# Side-chain changes in a nanobody designed against an ABM domain-containing protein

The target was an ABM domain-containing protein from Ktedonobacterales.

Target sequence: MNITKVQYTVRAEYAAQNKANIDRVVSELRALQRTDLQYSVFVQDDGKTFIHLPRFASKEAEEVFSSLESFKTFVSELQASQPEVPPQAVHLSIVASTNDMLS

Starting nanobody, numbered sequentially along the chain: QVQLQESGGGLVQAGGSLRLSCTASGRTDSIKEMGWFRQAPGKDREFVAAIMILYNITDNAGSVKGRFTISRDNAKNTVYLQMNSLKPEDTAVYYCAAHRGRPFSDKDDVKYWGQGTQVTVSS

A model of the two together, with the target as the first chain:
């Protein structure tokens, strides 16, 4: 099982665009109707610090996610926006879950 | 547990180009970032470039920005360092590096190292 936390802080004026780009990624993912990935994105109370929790049951699910055109666009535009705090990835080990797909 | 195999080093004239490859094998599912460090004779190992595996977000050291490009083959556990406009100052042993988290710019955070590949840039 592969769990990653990705966190970054955007410039305030980019926050709305960042949310719109994430919405497109989520919409494309939902259309695939896969059960081997979960993708949740959260924003902190400052409205500009984003936390992504992509979760994959397999390497194939990971590759499907990373190959989405909406995801590639999201990444390219995020980097061009020059975030206040650059994206950082942290590996997570699961302690417990009520969701068997990722236990 | 994770093995890193570099290739592509060699001798090149100033202004020339080289492409380094690094393939990860073993238990690679926990690797979140891969990249390159280099060590010139008599100096400490220094950050060159890194790529976040899932997001393909890249970072380059200031001294190589605009000249070196890190990339990844999505179908493989392989990263590449395209080195253009090489200078004698780029002469070093280049090490592939990987870790499971944290920003990649600090050598003390690296979990796995390759054996290194020599790059020599003649003037």
């Amino acid at each position: 099982m592969n769990i990653t936390k990705v966190q970054y802080t955007v410039r305030a004026e980019y926050a709305a665009q960042n949310k719109a780009n994430i919405d497109r990624v989520v919409s494309e993912l939902r259309a695939l109707q896969r059960t081997d990935l979960q993708y949740s994105v959260f924003v902190q109370d400052d409205g500009k610090t984003f936390i992504h929790l992509p979760r994959f049951a397999s390497k194939e699910a990971e590759e499907v996610f990373s190959s989405l055109e909406s995801f590639k666009t999201f990444v390219s535009e995020l980097q061009a926006s020059q975030p206040e705090v650059p994206p950082q990835a942290v590996h997570l080990s699961i302690v417990a879950s009520t969701n068997d797909m990722l236990s | 547990q994770v093995q890193l195999q570099e290739s592509g080093g060699g001798l090149v004239q100033a202004g020339g180009s080289l492409r380094l490859s690094c393939t990860a094998s073993g238990r690679t599912d926990s690797i979140k970032e891969m990249g390159w460090f280099r060590q010139a004779p008599g100096k400490d190992r220094e950050f060159v470039a890194a790529i976040m595996i899932l997001y393909n977000i890249t970072d380059n050291a200031g001294s190589v920005k605009g000249r070196f490009t890190i990339s990844r083959d999505n179908a493989k556990n392989t990263v590449y360092l395209q080195m253009n406009s090489l200078k004698p100052e780029d002469t070093a042993v280049y090490y592939c590096a990987a870790h499971r988290g944290r920003p990649f710019s600090d050598k003390d955070d690296v979990k796995y190292w390759g054996q290194g590949t020599q790059v020599t840039v003649s003037s």

All structures and binding outcomes described here were computed rather than measured.

## Mutant 1

Changing the nanobody by Tyr55→Trp and Ile57→Tyr appeared to leave its predicted affinity higher. In CDR2, Trp55 gave up the tyrosine's hydrogen bond to target His52 but still lay against Val6, His52, Phe71 and Phe74, and also reached Tyr8, Val75 and Pro87. Binder Tyr57 met target Leu78, and the neighbouring Thr58 gained hydrogen bonds to target Gln79. The larger rings probably filled this mostly nonpolar surface better. This mutant became the template, the design on which further changes were made.

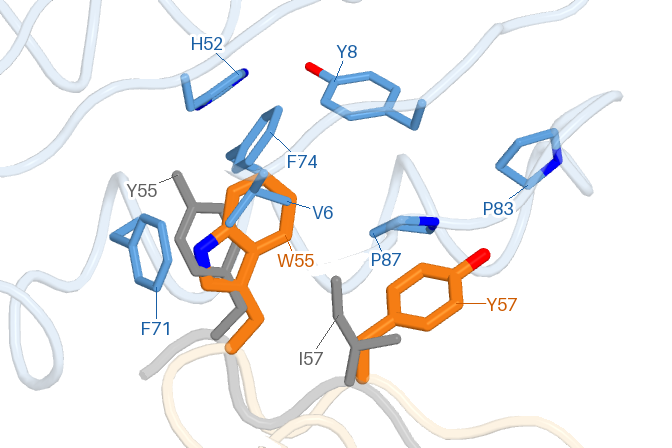
Tyr55→Trp and Ile57→Tyr near target His52, Phe71, Phe74 and Pro87, with old side chains gray, new ones orange and target residues blue. Only one of the repeated predictions is pictured each time, with dashes for its possible hydrogen bonds; only those that persist from model to model count as bonds in the text.

## Mutant 2

Swapped into the template, Lys32→Glu, Met52→Ile, Gly101→Asp and Ser105→Arg boosted predicted binding. In CDR1, Glu32 kept the lysine's hydrogen bond to target Thr4 and added one to His91, plausibly because a carboxylate can accept bonds from both. Binder Ile52 exchanged contact with target Val6 for Gln88, while Asp101 and Arg105 in CDR3 only grazed the target. No single change could be credited, and all four were carried forward.

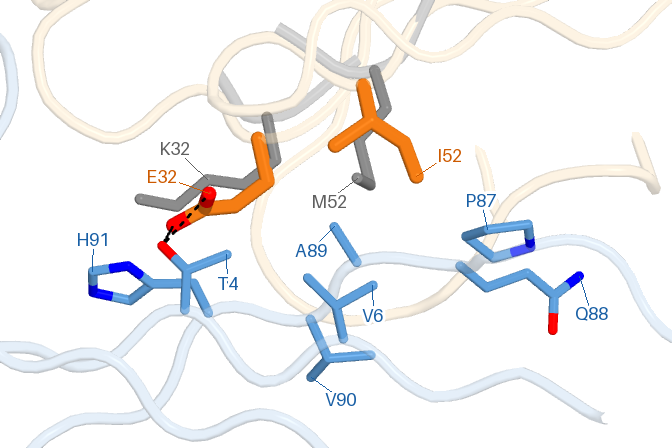
Lys32→Glu and Met52→Ile near target Thr4, Val6, Gln88 and His91.

## Mutant 3

The Glu33→Gln and Arg100→Leu mutant, set against the template, was predicted to be an equivalent binder. Binder Glu33 had hydrogen-bonded to the backbone of target Ala89, and Arg100 to target His91. Both replacements made only glancing contact, suggesting that these bonds were dispensable here. The template was retained.

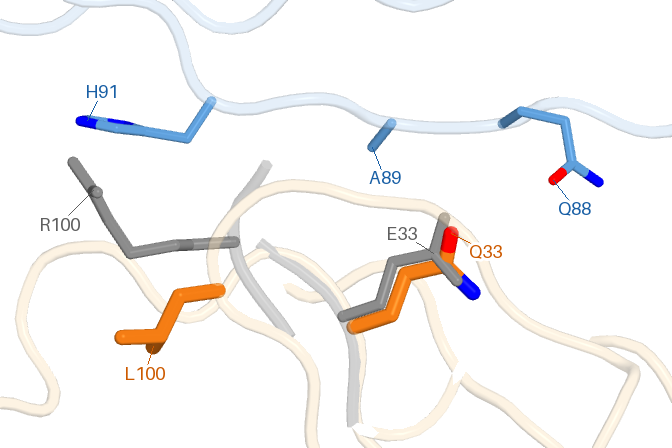
Glu33→Gln and Arg100→Leu beside target Gln88, Ala89 and His91.

## Mutant 4

With Ser30→Tyr, Glu32→Gln, Leu54→Lys and Pro103→Thr applied, binding was expected to persist about unchanged. Lys54 traded the leucine's packing against target Phe56 and Phe65 for a salt bridge with Glu62. Binder Gln32 bonded to target Thr4 but not His91, whereas Thr103 in CDR3 gained hydrogen bonds to the backbone of target Ala89. Gains and losses may have cancelled, and none of the changes was kept.

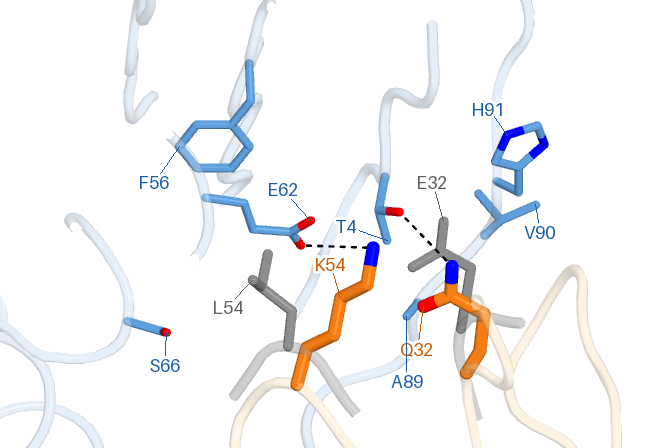
Leu54→Lys and Glu32→Gln near target Thr4, Phe56, Glu62 and His91.

## Mutant 5

Trp55→Ile alone seemed to leave predicted affinity lower. Of the broad target pocket that the indole had occupied, isoleucine reached only Phe71, and the nearby binder residues Leu54 and Tyr57 also lost some packing. A short, branched side chain apparently could not span the pocket, and tryptophan stayed.

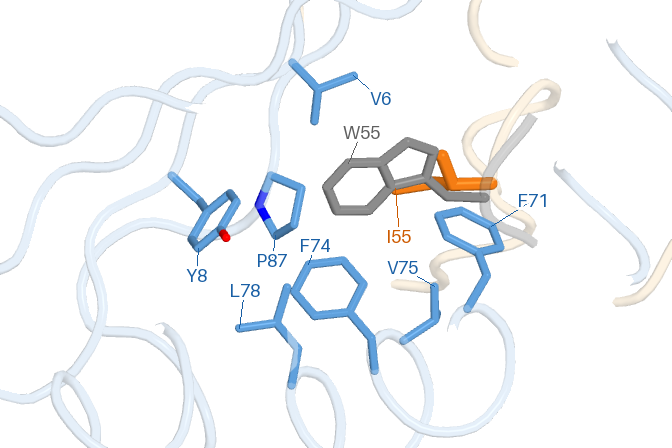
Trp55→Ile among target Val6, Tyr8, Phe71 and Phe74.

## Mutant 6

Introduced into the template, Asn56→Gly improved modelled binding. The asparagine had made no stable contact and the glycine merely brushed target Val75, but binder Tyr57 now reached target Pro83. Glycine permits backbone angles that other residues disfavor, and may have let CDR2 seat its aromatic rings better. This mutant became the template.

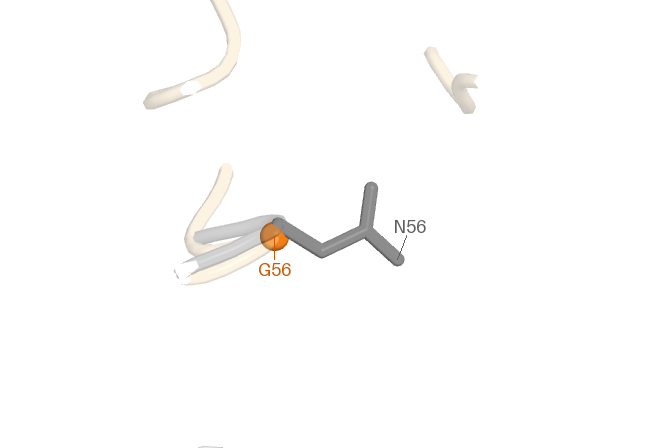
Asn56→Gly, with no target residue close enough to be drawn.

## Mutant 7

The mutant combining Ile52→Met, Trp55→His, Thr58→Asn and Asp101→Glu was predicted to be a far weaker binder than the template, and was discarded. It could not be placed reliably on the target, so no new contacts could explain the result. A smaller, more polar histidine in the tryptophan's pocket was a plausible but unisolated cause.

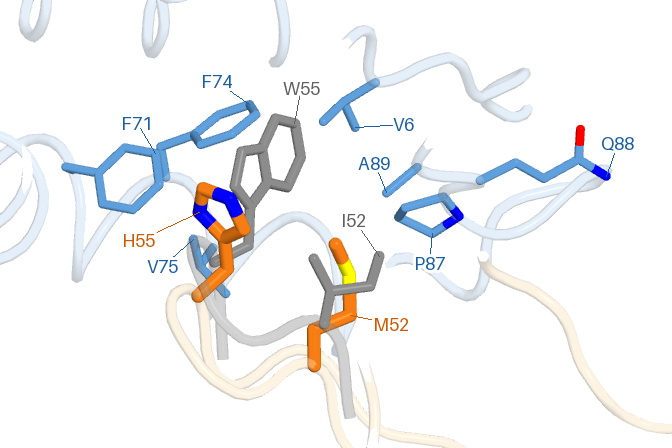
Trp55→His and Ile52→Met near target Val6, Phe71, Phe74 and Pro87.

## Mutant 8

When Glu32→Arg, Leu54→Arg, Gly56→Trp and Tyr57→Leu were applied, binding was expected to weaken greatly. No dependable bound arrangement emerged. The changes reversed a charge beside target His91, put a charge by target Phe56 and Phe65, and removed the binder's Gly56 and the ring next to it. Any of these might have contributed, and the template stood.

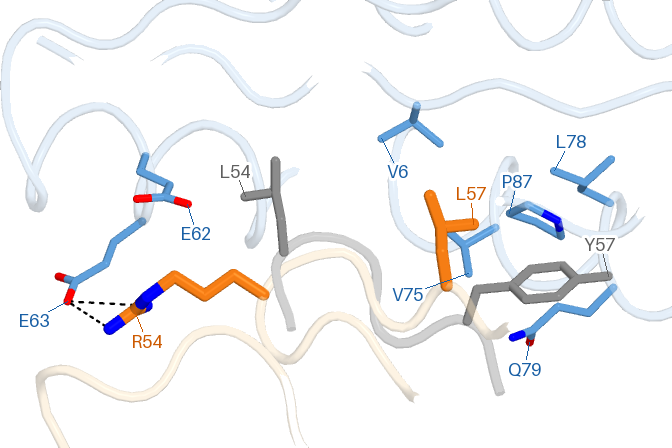
Tyr57→Leu and Leu54→Arg near target Glu62, Val75, Leu78 and Gln79.

## Mutant 9

Asp29→His, Trp55→His, Gly56→Met and Tyr57→Phe together left computed affinity far lower and were not kept. The position of the nanobody was again too uncertain for contacts to be read. Sharing His55 with mutant 7 cast suspicion on that residue, although losing Gly56 could also have mattered.

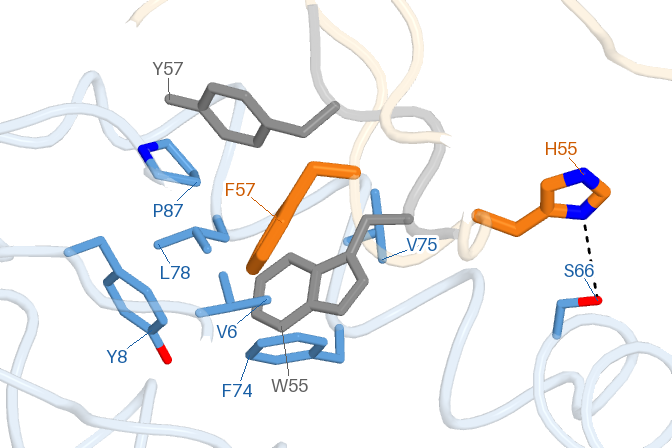
Tyr57→Phe and Trp55→His near target Val6, Tyr8, Phe74 and Leu78.

## Mutant 10

Swapped into the template, Ile52→Val impaired predicted binding. Isoleucine had rested on target Pro87 and Ala89, which valine, one carbon shorter, scarcely reached. A new contact between binder Tyr57 and target Pro86 evidently did not compensate. Side-chain reach seemed to matter here, and Ile52 remained.

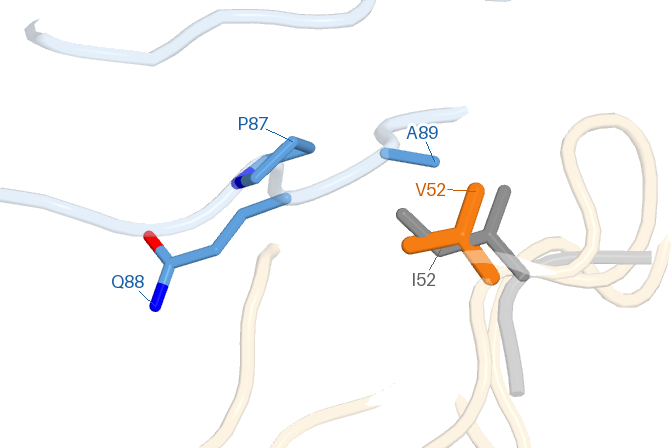
Ile52→Val beside target Pro87, Gln88 and Ala89.

## Mutant 11

The Asp29→Thr, Ser30→Gly, Tyr57→Ser and Arg100→Leu mutant was modelled as a much weaker binder and was set aside. Ser57 kept contact with target Pro87 but lost Val75, Leu78, Gln79 and Pro83. The other changes loosened contact with target Asn2 and His91. Because Leu100 had been tolerated in mutant 3, the missing ring was a likelier cause, though it was not tested alone.

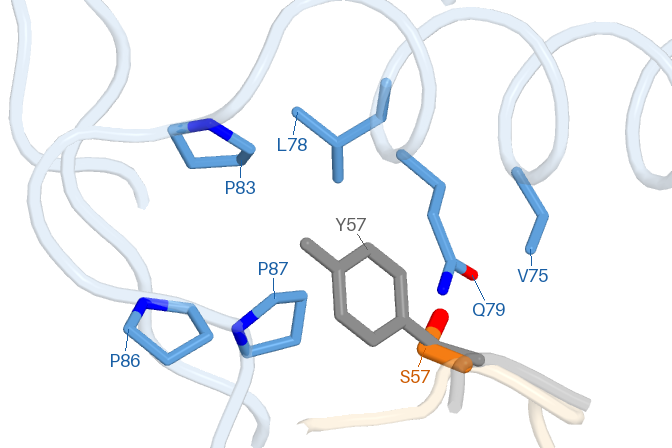
Tyr57→Ser near target Val75, Leu78, Gln79, Pro83 and Pro87.

## Mutant 12

With Glu32→Leu, Trp55→Ile, Gly56→Ile and Thr58→Ala applied, binding was expected to weaken sharply. Leu32 could not hydrogen-bond to target Thr4 or His91, Ile55 again met only target Phe71, and Ala58 held target Gln79 by its backbone alone. These losses presumably outweighed a new salt bridge from binder Lys76 to target Glu62. The template was unchanged.

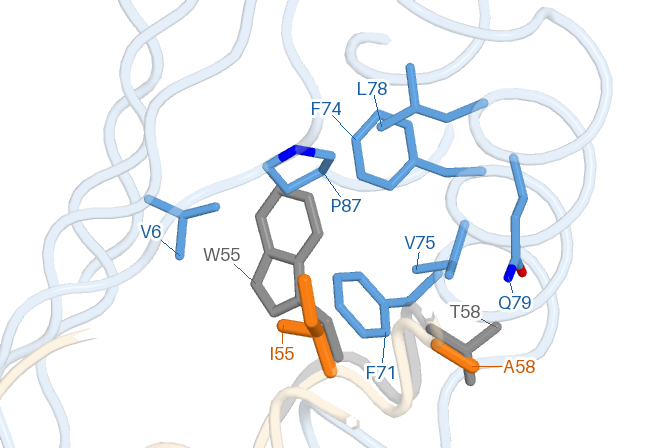
Trp55→Ile and Thr58→Ala near target Phe71, Phe74 and Gln79.

## Mutant 13

Asp29→Ser, Glu32→Gln, Glu33→Thr and Leu54→Ser appeared to lower predicted affinity and were not adopted. CDR1 lost its hydrogen bonds to target Asn2, Thr4 and His91, while Ser54 withdrew from target Phe56, Glu62 and Phe65. Unlike the lysine of mutant 4, serine offered no salt bridge in return, which may partly explain the difference.

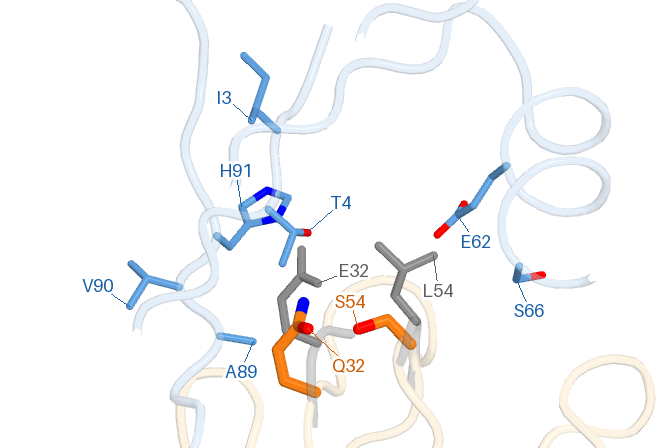
Glu32→Gln and Leu54→Ser near target Thr4, Glu62, Ala89 and His91.

## Mutant 14

Placed in the template, Ile53→Leu did not appreciably alter predicted binding. Although it lay between interface residues in CDR2, neither side chain made lasting contact with the target, consistent with a neutral exchange of similar residues. Ile53 was retained.

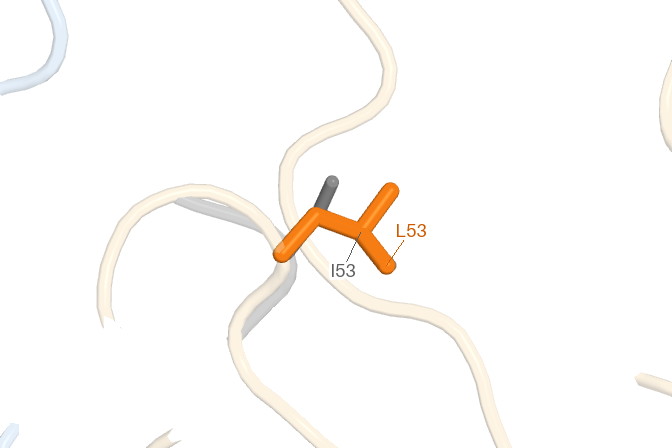
Ile53→Leu, with no target residue near enough to appear.

## Mutant 15

The Trp55→Phe and Tyr57→Ile mutant, set against the template, was a weaker binder in the prediction. Phe55 stayed in the pocket but missed target Tyr8, Val75 and Pro87, and binder Ile57 lost target Val75, Leu78 and Pro83. Hydrophobicity without the original size seemed insufficient, and neither change was kept.

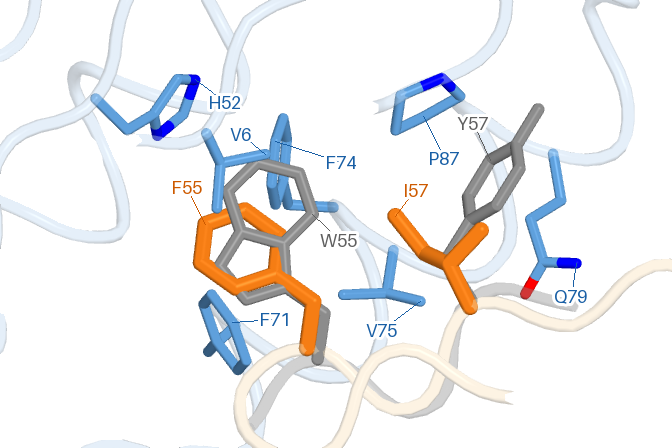
Trp55→Phe and Tyr57→Ile near target His52, Phe71, Val75 and Pro87.

## Mutant 16

When Asp29→Glu was applied, binding was expected to stay much the same. The backbone hydrogen bond from this CDR1 position to target Asn2 disappeared, which suggested that it had contributed little. The template kept Asp29.

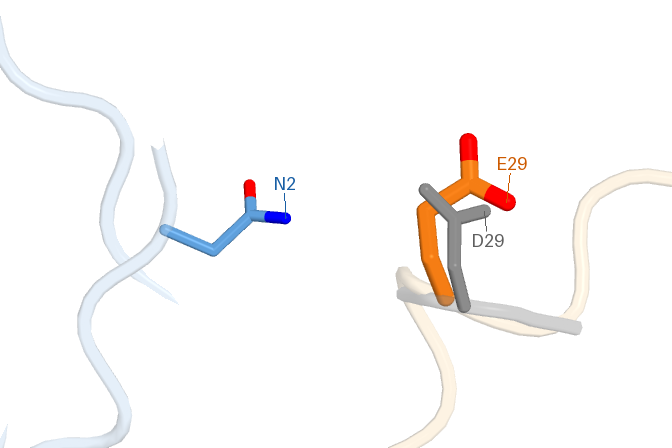
Asp29→Glu beside target Asn2.

## Mutant 17

Glu32→Tyr seemed to leave computed affinity lower. Tyrosine still touched target Thr4 and bonded to His91, but lost the hydrogen bond to Thr4 and the packing against Ala89 and Val90. Glutamate probably fitted across these target strands better than a bulky ring, and it stayed.

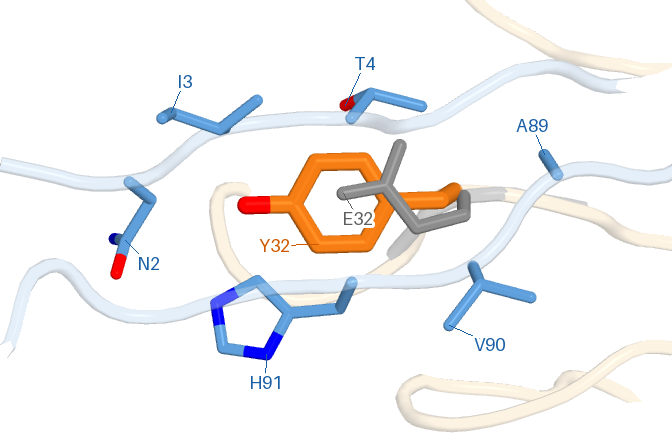
Glu32→Tyr near target Thr4, Ala89, Val90 and His91.

## Mutant 18

Swapped in together, Asp29→Phe, Trp55→Phe, Tyr57→Phe and Asp106→Thr impaired modelled binding and were rejected. Phe55 gained target Pro54 and Phe65 but lost Tyr8, Val75 and Pro87. Binder Phe57 gained target Phe74 but lost Gln79 and Pro83. Binder Phe29 lay against target Asn2, and position 106 remained out of contact. With packing largely redistributed, the contacts did not clearly explain the decline.

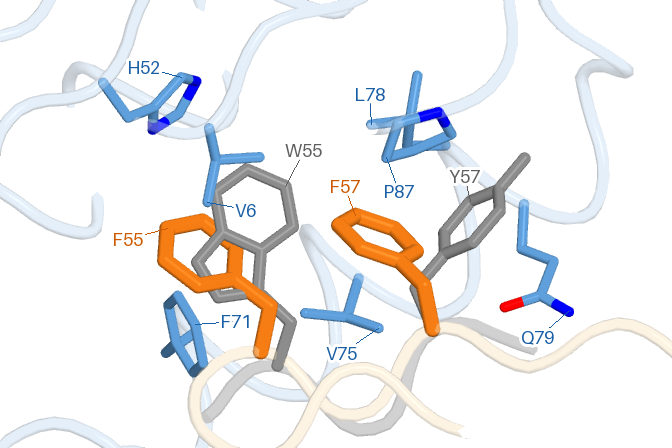
Trp55→Phe and Tyr57→Phe near target Val6, Phe71, Leu78 and Gln79.

## Mutant 19

The Asp29→Trp, Trp55→Ile, Thr58→Val and Arg100→Phe mutant was predicted to bind more weakly than the template, which was retained. Ile55 reached only target Phe71 and Pro87, Val58 lacked the hydroxyl that had bonded to target Gln79, and Phe100 left target His91. Added packing by Trp29 against target Asn2 apparently fell short of offsetting these losses.

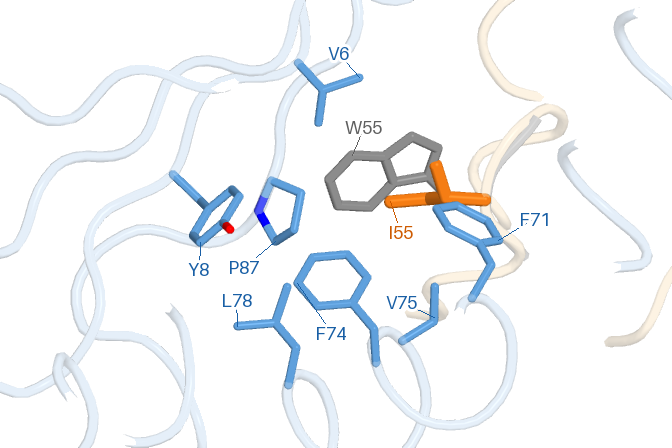
Trp55→Ile near target Val6, Phe71, Phe74 and Pro87.

## The final design and what the target favors

The best design was mutant 6, carrying Lys32→Glu, Met52→Ile, Tyr55→Trp, Asn56→Gly, Ile57→Tyr, Gly101→Asp and Ser105→Arg. It was predicted to bind far better than the starting nanobody, with moderate confidence in the modelled interface.

Final sequence: QVQLQESGGGLVQAGGSLRLSCTASGRTDSIEEMGWFRQAPGKDREFVAAIIILWGYTDNAGSVKGRFTISRDNAKNTVYLQMNSLKPEDTAVYYCAAHRDRPFRDKDDVKYWGQGTQVTVSS

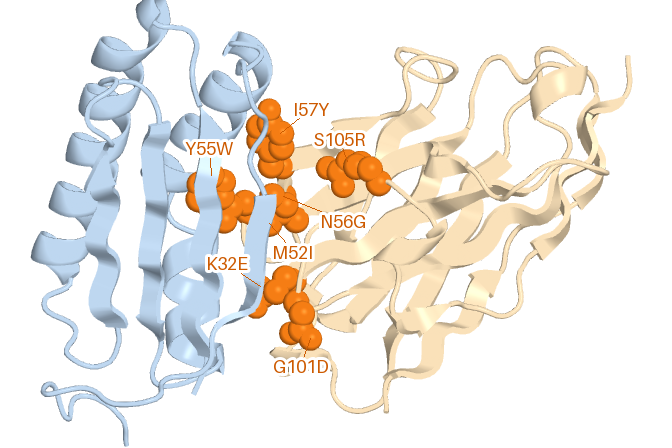
The whole final complex, with the target pale blue, the binder pale orange and side chains that differ from the start as orange spheres.

The predictions favored an interface carried mainly by CDR2. They preferred tryptophan at binder position 55, filling the pocket around target Val6, Tyr8, His52, Phe71 and Phe74, and tyrosine at 57, lying between the target helix at Val75–Gln79 and the loop bearing Pro83 and Pro87. Glycine was favored between these rings, and isoleucine over valine at binder position 52. Binder Leu54 covered target Phe56 and Phe65, and binder Thr58 bonded to target Gln79, although neither was tested alone. In CDR1, glutamate at 32 was favored as a hydrogen-bonding link between target Thr4 and His91.

Binder positions 29, 33, 53 and 100 each tolerated some change. The predictions argued against smaller side chains at 55, shortening Ile52 and placing tyrosine at 32, and, on the evidence of combined changes only, against removing the ring at 57.